# Substitutions in a minibinder against ArsC

The target is the archaeal protein ArsC, or possibly one domain of it.

Target sequence: MKIIFICKYNAFRSRVAEEYFKKINKNKKIEVISRGFIMGGNSDQEQRKISQELLGINIAKRKPLPIKISELKEADLIVVVANDIPKIMFNYALAPLYRKLLIWKIKDEQKRNKSNINKIVLSIKERVENLNETLERT

Starting binder sequence: MTLEEQLKIVEKKFKDAYELLFEKNNAFAKKMDGLSGGEKKALRKEMRKVFNDKIKELKKLEKEIIELREKIAAQ

In silico complex, binder last:
């Protein structure tokens, strides 16, 4: 089973989701990656610090990567970890991806607000735990 | 030209524009290597503009597809 976590830039939100899913997941048949619609810059220092403190993960152990279309086609589940990606990218009538699409409408934080970064990391934590638990039962 | 033939043309335009967006984003990522911090920042700004312009194009083409499908259903 292949899961792709997507946010706009692949610097923060989708990196948290990928690394935390990998940390808690016990099913070796589940493969996870993360990508961005645009290649972002490196994650902010506060994003890295809070992700490590709350979840024990390193979101900076690889650089942001843009999506290849083959990765979307090969994925069994597409998880959008963002509120800022237009639905047109996934809900197109010629090649609809929406049947394997899960959208977590998680707002980004670009201004280093520690409280907002905390809320984002904890929201992703809860959603990843729920997803992993659901996949264990199927 | 029939409405069905027009629809196929617009659907192909949408598919081509959609795939080109991913190709452009990957090409920008490849250009990042060897750039200074200032050059990387400028290139990311350009990438965001290209992405936003492509989204506008895709939305326009989707509207055309929806309108053609409605006309075909009304025949």
């Amino acid at each position: 089973m292949k899961i792709i976590f997507i946010c706009k830039y692949n610097a923060f939100r989708s990196r948290v989701a990928e690394e935390y899913f990998k940390k808690i997941n016990k099913n070796k048949k589940i493969e996870v990656i993360s990508r961005g619609f645009i290649m972002g810059g490196n994650s902010d220092q506060e994003q890295r610090k809070i992700s490590q403190e709350l979840l024990g993960i390193n979101i900076a152990k690889r650089k942001p990567l843009p999506i290849k279309i083959s990765e979307l086609k090969e994925a069994d589940l597409i998880v959008v970890v963002a509120n800022d990606i237009p639905k047109i990218m996934f809900n197109y009538a010629l090649a609809p991806l929406y049947r394997k699409l899960l959208i977590w409408k998680i707002k980004d934080e670009q201004k280093r607000n520690k409280s907002n970064i905390n809320k984002i990391v904890l929201s992703i934590k809860e959603r990843v735990e729920n997803l992993n638990e659901t996949l264990e039962r199927t | 030209m029939t409405l069905e033939e027009q629809l196929k043309i617009v659907e192909k335009k949408f598919k081509d524009a959609y795939e080109l967006l991913f190709e452009k984003n990957n090409a920008f990522a490849k250009k990042m290597d060897g750039l200074s911090g200032g050059e990387k920042k400028a290139l990311r700004k350009e990438m965001r503009k290209v992405f936003n312009d492509k989204i506008k194009e895709l939305k326009k083409l989707e509207k055309e597809i929806i309108e053609l499908r409605e006309k075909i259903a009304a025949q």

All structures and binding effects described here are predictions, not measurements, and may be mistaken.

## The two helices and their connecting loop

The first candidate, K12G in the binder's first helix, is predicted to leave binding about the same. Neither lysine nor glycine makes a lasting contact with the target here. The starting design remains the baseline, the best design so far, on which each candidate is built and against which it is judged.

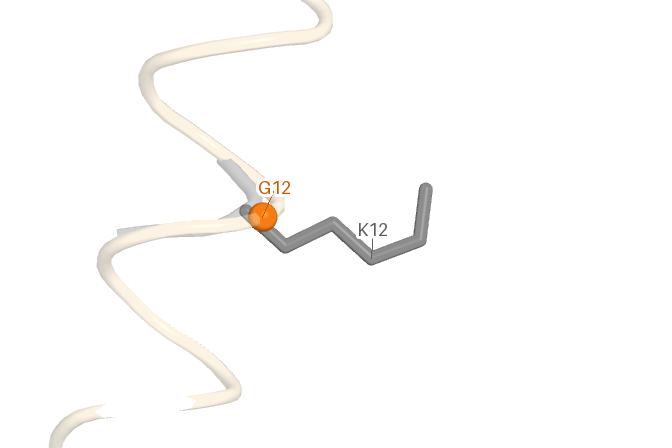
K12G, with the old side chain in gray and the new in orange; target residues, blue in other close-ups, are too distant to appear. In every panel, a dashed line is a polar contact in that particular model; the text goes by what most predictions agree on, which may be fewer bonds.

F14D, also in the first helix, is predicted to weaken binding. Phenylalanine rests against the target's I88 and Y92, whereas aspartate only grazes its A93. A short, charged side chain is probably a poor cover for this nonpolar surface, and the baseline keeps F14.

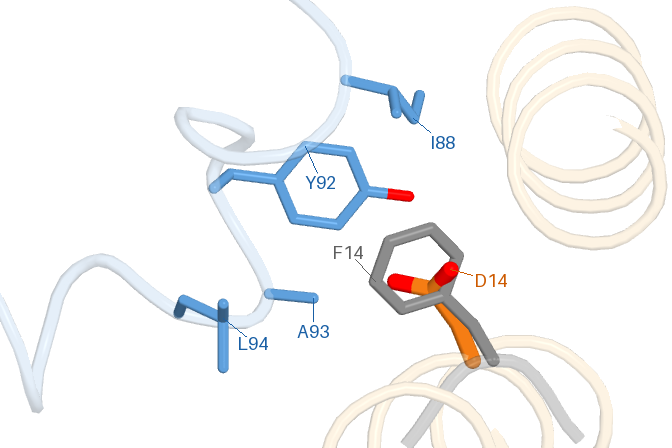
F14D beside the target's I88, Y92, A93 and L94.

In the second helix, R69W weakens predicted binding and is dropped. Neither residue engages the target consistently. Elsewhere the binder's K15, Y18 and E19 gain contacts with the target's Y92, so the contacts do not explain the loss.

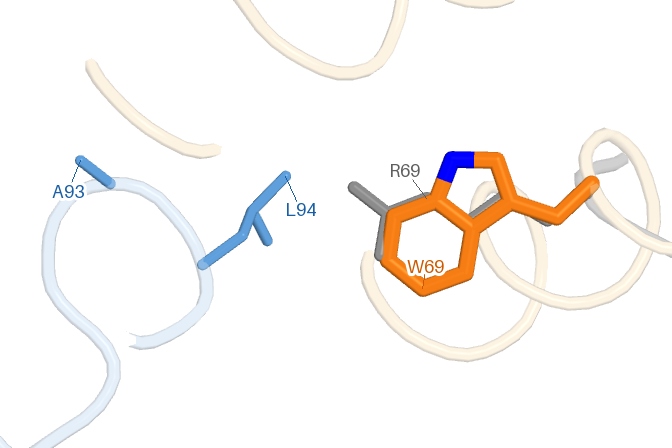
R69W with the target's A93 and L94.

D33P, in the loop between the helices, has little predicted effect on binding and is not kept. Proline gives up aspartate's salt bridge to the target's K63, while the binder's E62 gains a hydrogen bond to the target's N91. The changes may offset each other, or the bridge may contribute little.

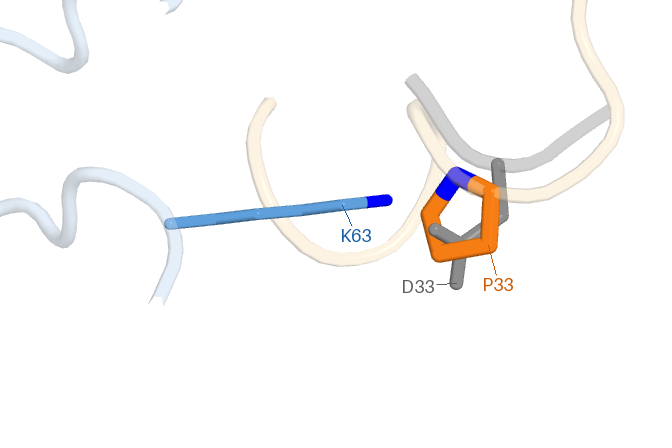
D33P and the target's K63.

## Around the target's F37, I69 and I88

N25D, in the first helix, is predicted to weaken binding sharply and is discarded. Asparagine forms a hydrogen bond to the backbone of the target's F37; with aspartate, the binder cannot be placed reliably on the target. Aspartate is similar in size but charged, and lacks the amide's hydrogen-bond donor, which may make it a bad partner for this backbone.

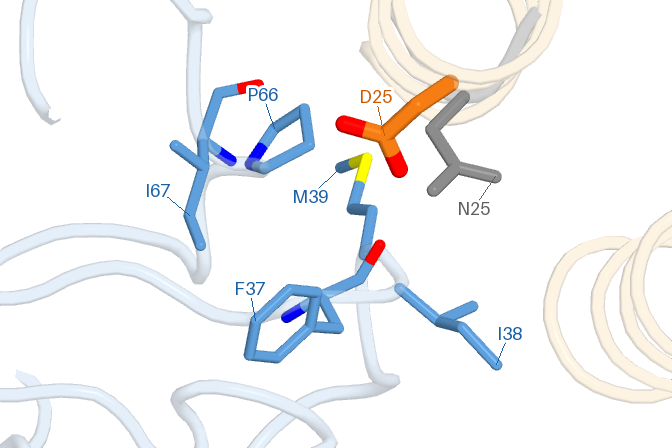
N25D, overlaid on the baseline's pose, with the target's F37, I38, M39, P66 and I67.

Predicted binding also weakens with F22M, one helical turn away. The phenylalanine ring sits among the target's F37, I67, I69, L72 and M89, of which methionine retains only I69. The binder's N26 also loses its hydrogen bond to the backbone of the target's I67. A broad, rigid ring appears to fill this hydrophobic site better than a flexible chain, and F22 stays.

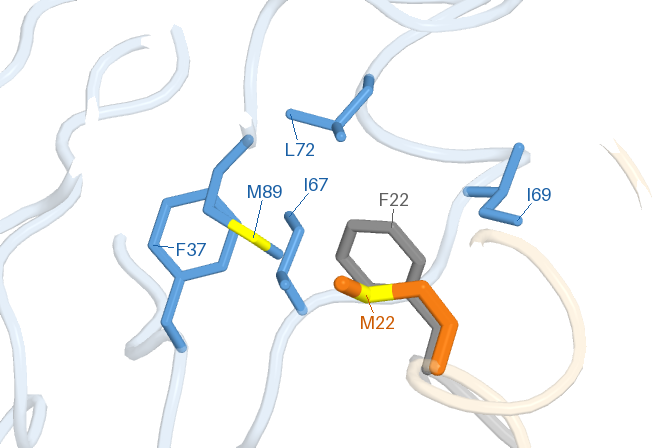
F22M among the target's F37, I67, I69, L72 and M89.

The second-helix substitution M47Y is predicted to weaken binding and is set aside. Methionine lies against the target's M39, while tyrosine meets the neighboring I38 instead. The bulky ring may fit poorly beside this target loop, and new contacts elsewhere, with the target's Y92 and L94, do not compensate.

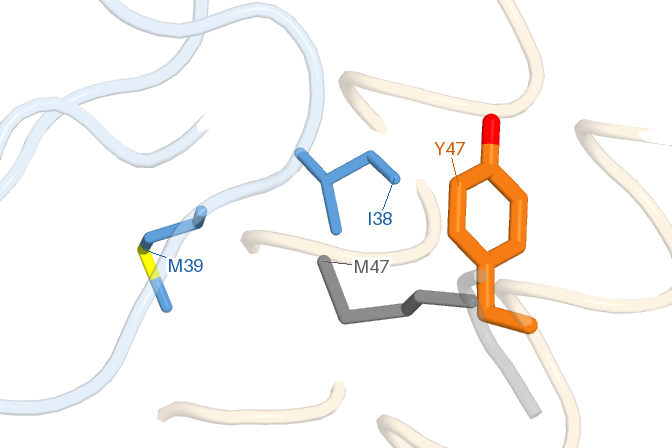
M47Y next to the target's I38 and M39.

E62N, farther along the second helix, is predicted to strengthen binding and enters the baseline. Glutamate and asparagine both lean on the target's I88, so the contacts offer no clear explanation. One possibility is that a neutral amide costs less than a charge to place beside a nonpolar side chain.

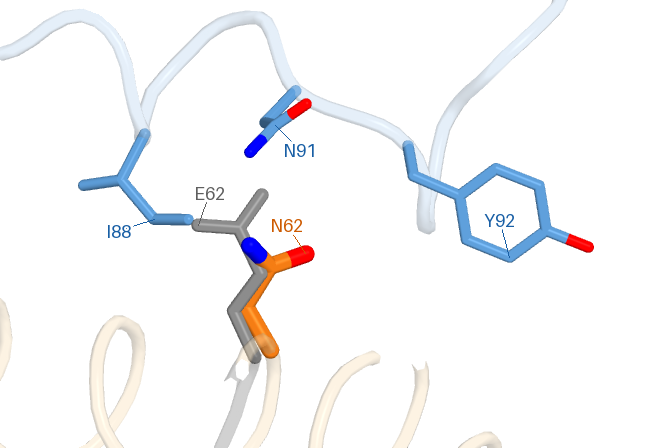
E62N near the target's I88, N91 and Y92.

With Y18R in the first helix, predicted binding weakens greatly, so Y18 is retained. Tyrosine touches the target's I69 and M89 and hydrogen-bonds to the M89 backbone. Arginine keeps the M89 interactions and adds the target's L94 and N91 backbone, but leaves I69. The binder's D33 and I55 also part from the target's K63 and I88, respectively. An extra hydrogen bond probably cannot pay for putting a charge among hydrophobic residues.

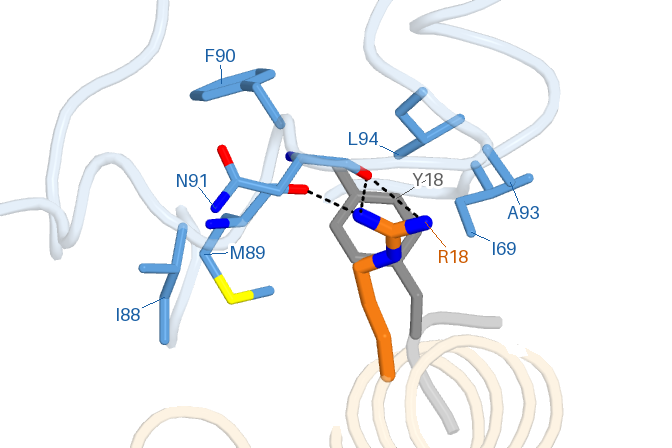
Y18R with target residues including I69, M89, N91 and L94.

## Along the target loop from F37 to G41

R44L, in the second helix, is expected to weaken binding and is not carried forward. Arginine skims the target's M39, G40 and G41, whereas leucine settles against M39 alone. That firmer contact does not account for the result, though a long polar side chain may better suit the backbone around the glycines.

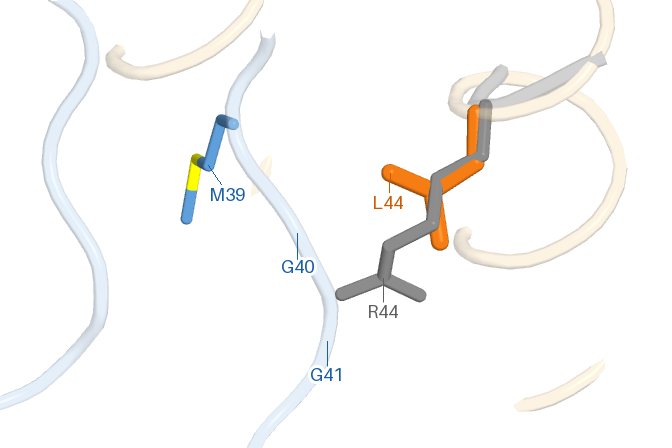
R44L alongside the target's M39, G40 and G41.

Predicted binding holds roughly steady with F51Y in the same helix, and the baseline is unchanged. Both rings meet the target's F37 and I38, although tyrosine loses the contact with its P86. The added hydroxyl seems tolerable, perhaps because the aromatic ring is preserved.

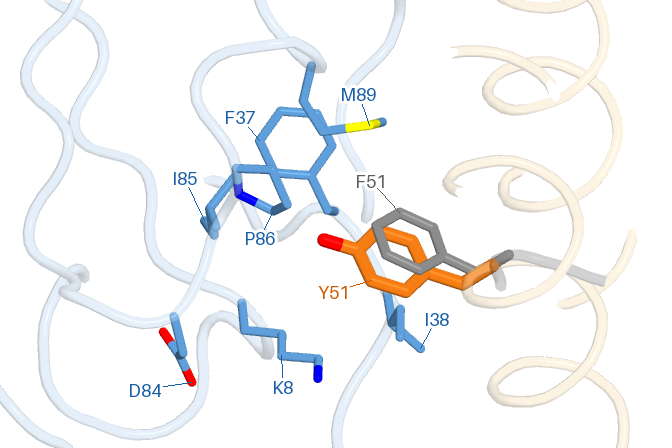
F51Y with nearby target residues, including F37, I38, P86 and M89.

In the first helix, N25Q is predicted to strengthen binding, and it joins E62N in the baseline. The hydrogen bond to the backbone of the target's F37 gives way to light contacts with its F37, I38, M39 and P66, and the binder's F22 loses touch with the target's M89. These changes do not obviously explain a gain, but glutamine's longer reach may let a neutral amide sit more comfortably.

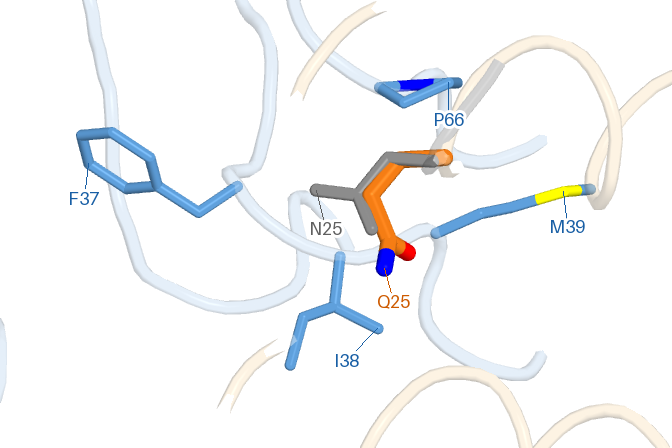
N25Q beside the target's F37, I38, M39 and P66.

F28A, a turn farther along, strengthens predicted binding, making the baseline E62N+N25Q+F28A. Phenylalanine has no persistent target partner, yet alanine fits against the target's M39. The binder's Q25 now hydrogen-bonds to that methionine's backbone and rests on the target's P66, while the binder's L43 also reaches the methionine. Removing the ring plausibly lets the target loop nestle closer.

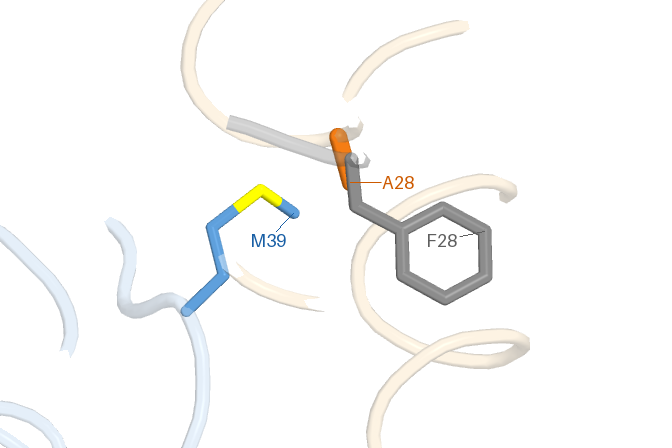
F28A and the target's M39.

The candidate with L21K, in the first helix, is predicted to weaken binding and is dropped. Leucine only brushes the target's M89; lysine contacts it more fully and hydrogen-bonds to the backbone of the target's F37. The cost of stripping water from a charge in nonpolar surroundings may outweigh these additions.

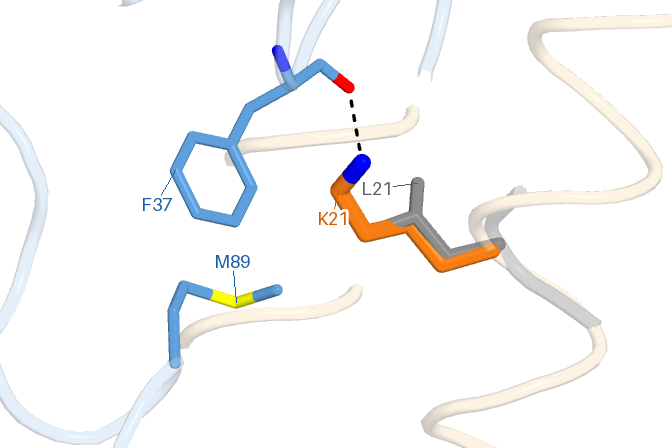
L21K with the target's F37 and M89.

M47A makes little difference to predicted binding, and the baseline keeps methionine. Alanine still touches the target's M39 from the second helix. Together with M47Y, this suggests that the position tolerates a smaller side chain more readily than a bulky ring.

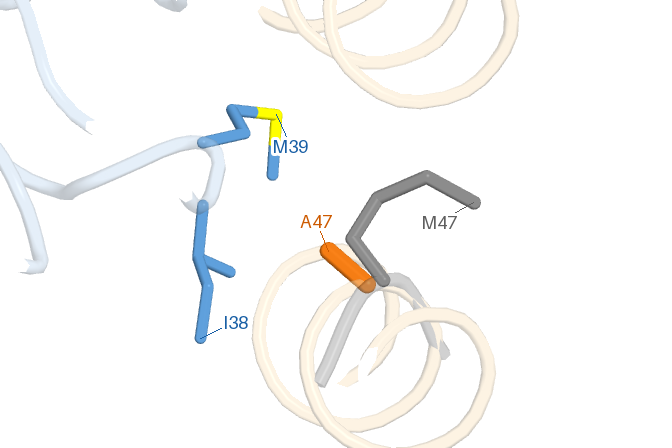
M47A near the target's I38 and M39.

Binding is predicted to weaken substantially with F51V, which is discarded. Phenylalanine spans the target's F37, I38, P86 and M89, but valine reaches only I38. The binder's L43 and I55 also lose the target's M39 and I88, respectively. Since tyrosine is tolerated, this site probably needs a side chain with the size and flat face of an aromatic ring.

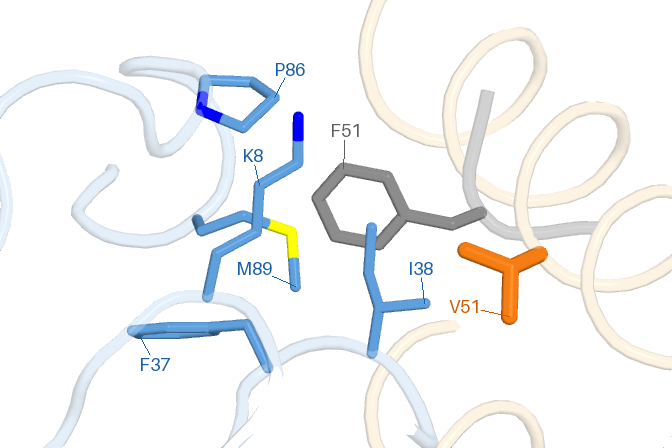
F51V amid the target's K8, F37, I38, P86 and M89.

## Near the target's L94 and M39

K15W, in the first helix, leaves predicted binding essentially level and is not adopted. Lysine makes glancing contact with the target's A93 and L94. Tryptophan hydrogen-bonds to the A93 backbone and lies against the target's L94 and L97. Why these added contacts bring no clear benefit is not apparent.

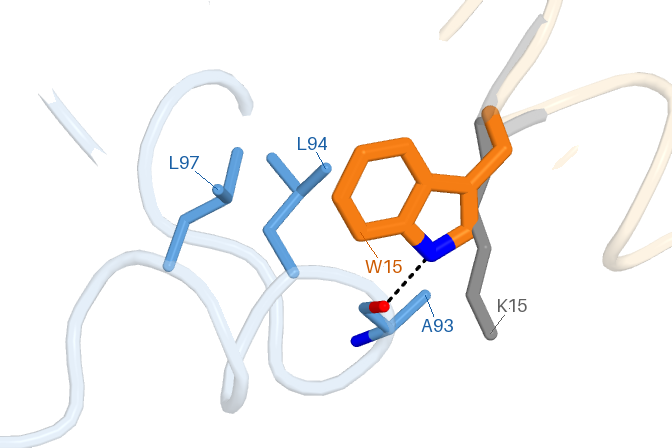
K15W beside the target's A93, L94 and L97.

No appreciable change in binding is predicted for L43I in the second helix, so leucine stays. Both isomers touch the target's M39, which suggests that their different branching matters little here.

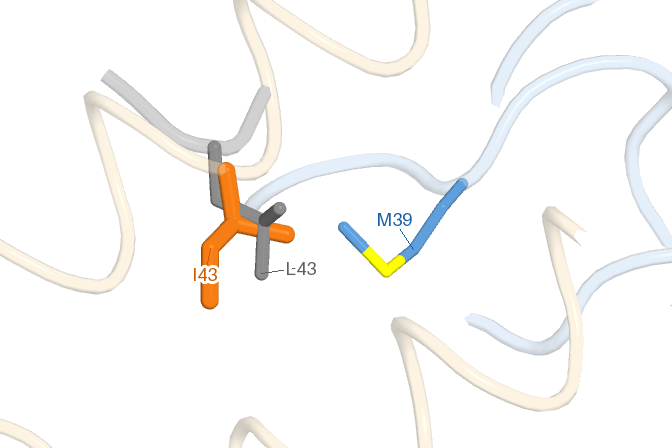
L43I and the target's M39.

Q25N, which restores the starting residue in the first helix, is predicted to weaken binding markedly, and Q25 stays. Glutamine contacts the target's I38 and P66 and hydrogen-bonds to its M39 backbone. Asparagine keeps P66 but bonds to the target's F37 backbone instead, and the binder's N26, R44 and R48 lose contacts. This loss exceeds the earlier gain from N25Q, hinting that the longer amide matters more once the binder has A28.

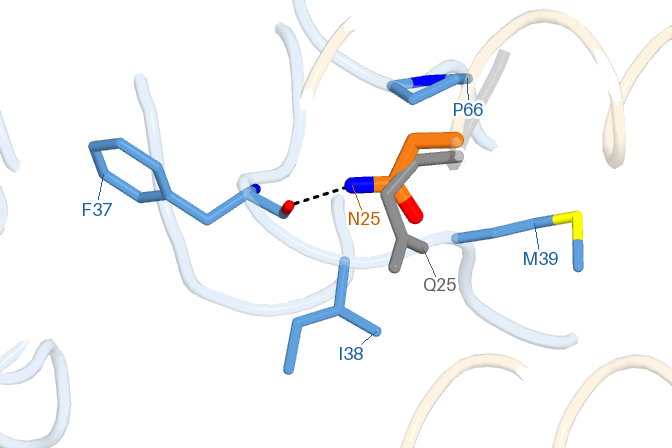
Q25N with the target's F37, I38, M39 and P66.

## The interface as a whole

The best design in the series is E62N+N25Q+F28A. It is predicted to bind much more strongly than the starting design, and its interface is modelled with confidence.

Final binder sequence: MTLEEQLKIVEKKFKDAYELLFEKQNAAAKKMDGLSGGEKKALRKEMRKVFNDKIKELKKLNKEIIELREKIAAQ

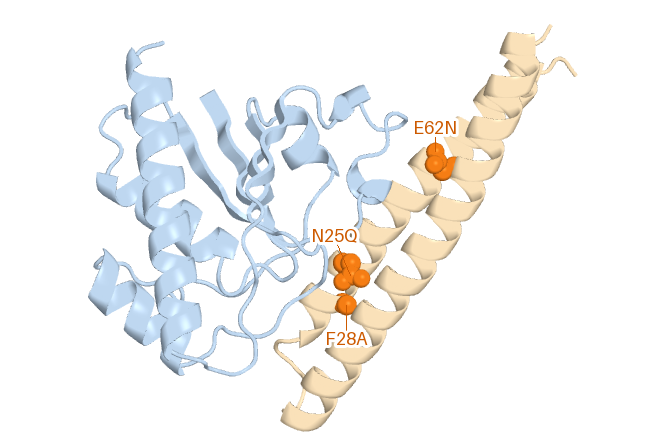
The final complex, with the target in pale blue, the binder in pale orange and side chains that differ from the start as orange spheres.

The predictions favor an interface carried by aromatic side chains at binder positions 14, 18, 22 and 51. In the final model, the binder's F14 covers the target's I88, N91, A93 and L94, and its Y18 combines hydrophobic contact with hydrogen bonds to the target's M89 backbone and Y98. The binder's F22 and F51 both meet the target's F37 and M89. Tyrosine is an acceptable alternative at position 51, but every nonaromatic replacement tried at these positions weakens predicted binding.

Around the target's M39, the predictions favor glutamine at binder position 25, offering a neutral amide to the loop backbone, and a small residue at 28. Binder positions 43 and 47 tolerate the aliphatic alternatives tried, while arginine fares better than leucine at 44. Beside the target's I88, asparagine is preferred to glutamate at binder position 62.

The changes to avoid in the binder are new charges at 14, 18, 21 and 25, and bulky rings at 28, 47 and 69. Added contacts alone are an unreliable guide: the predictions appear to reward side chains whose size and polarity match the target surface they face.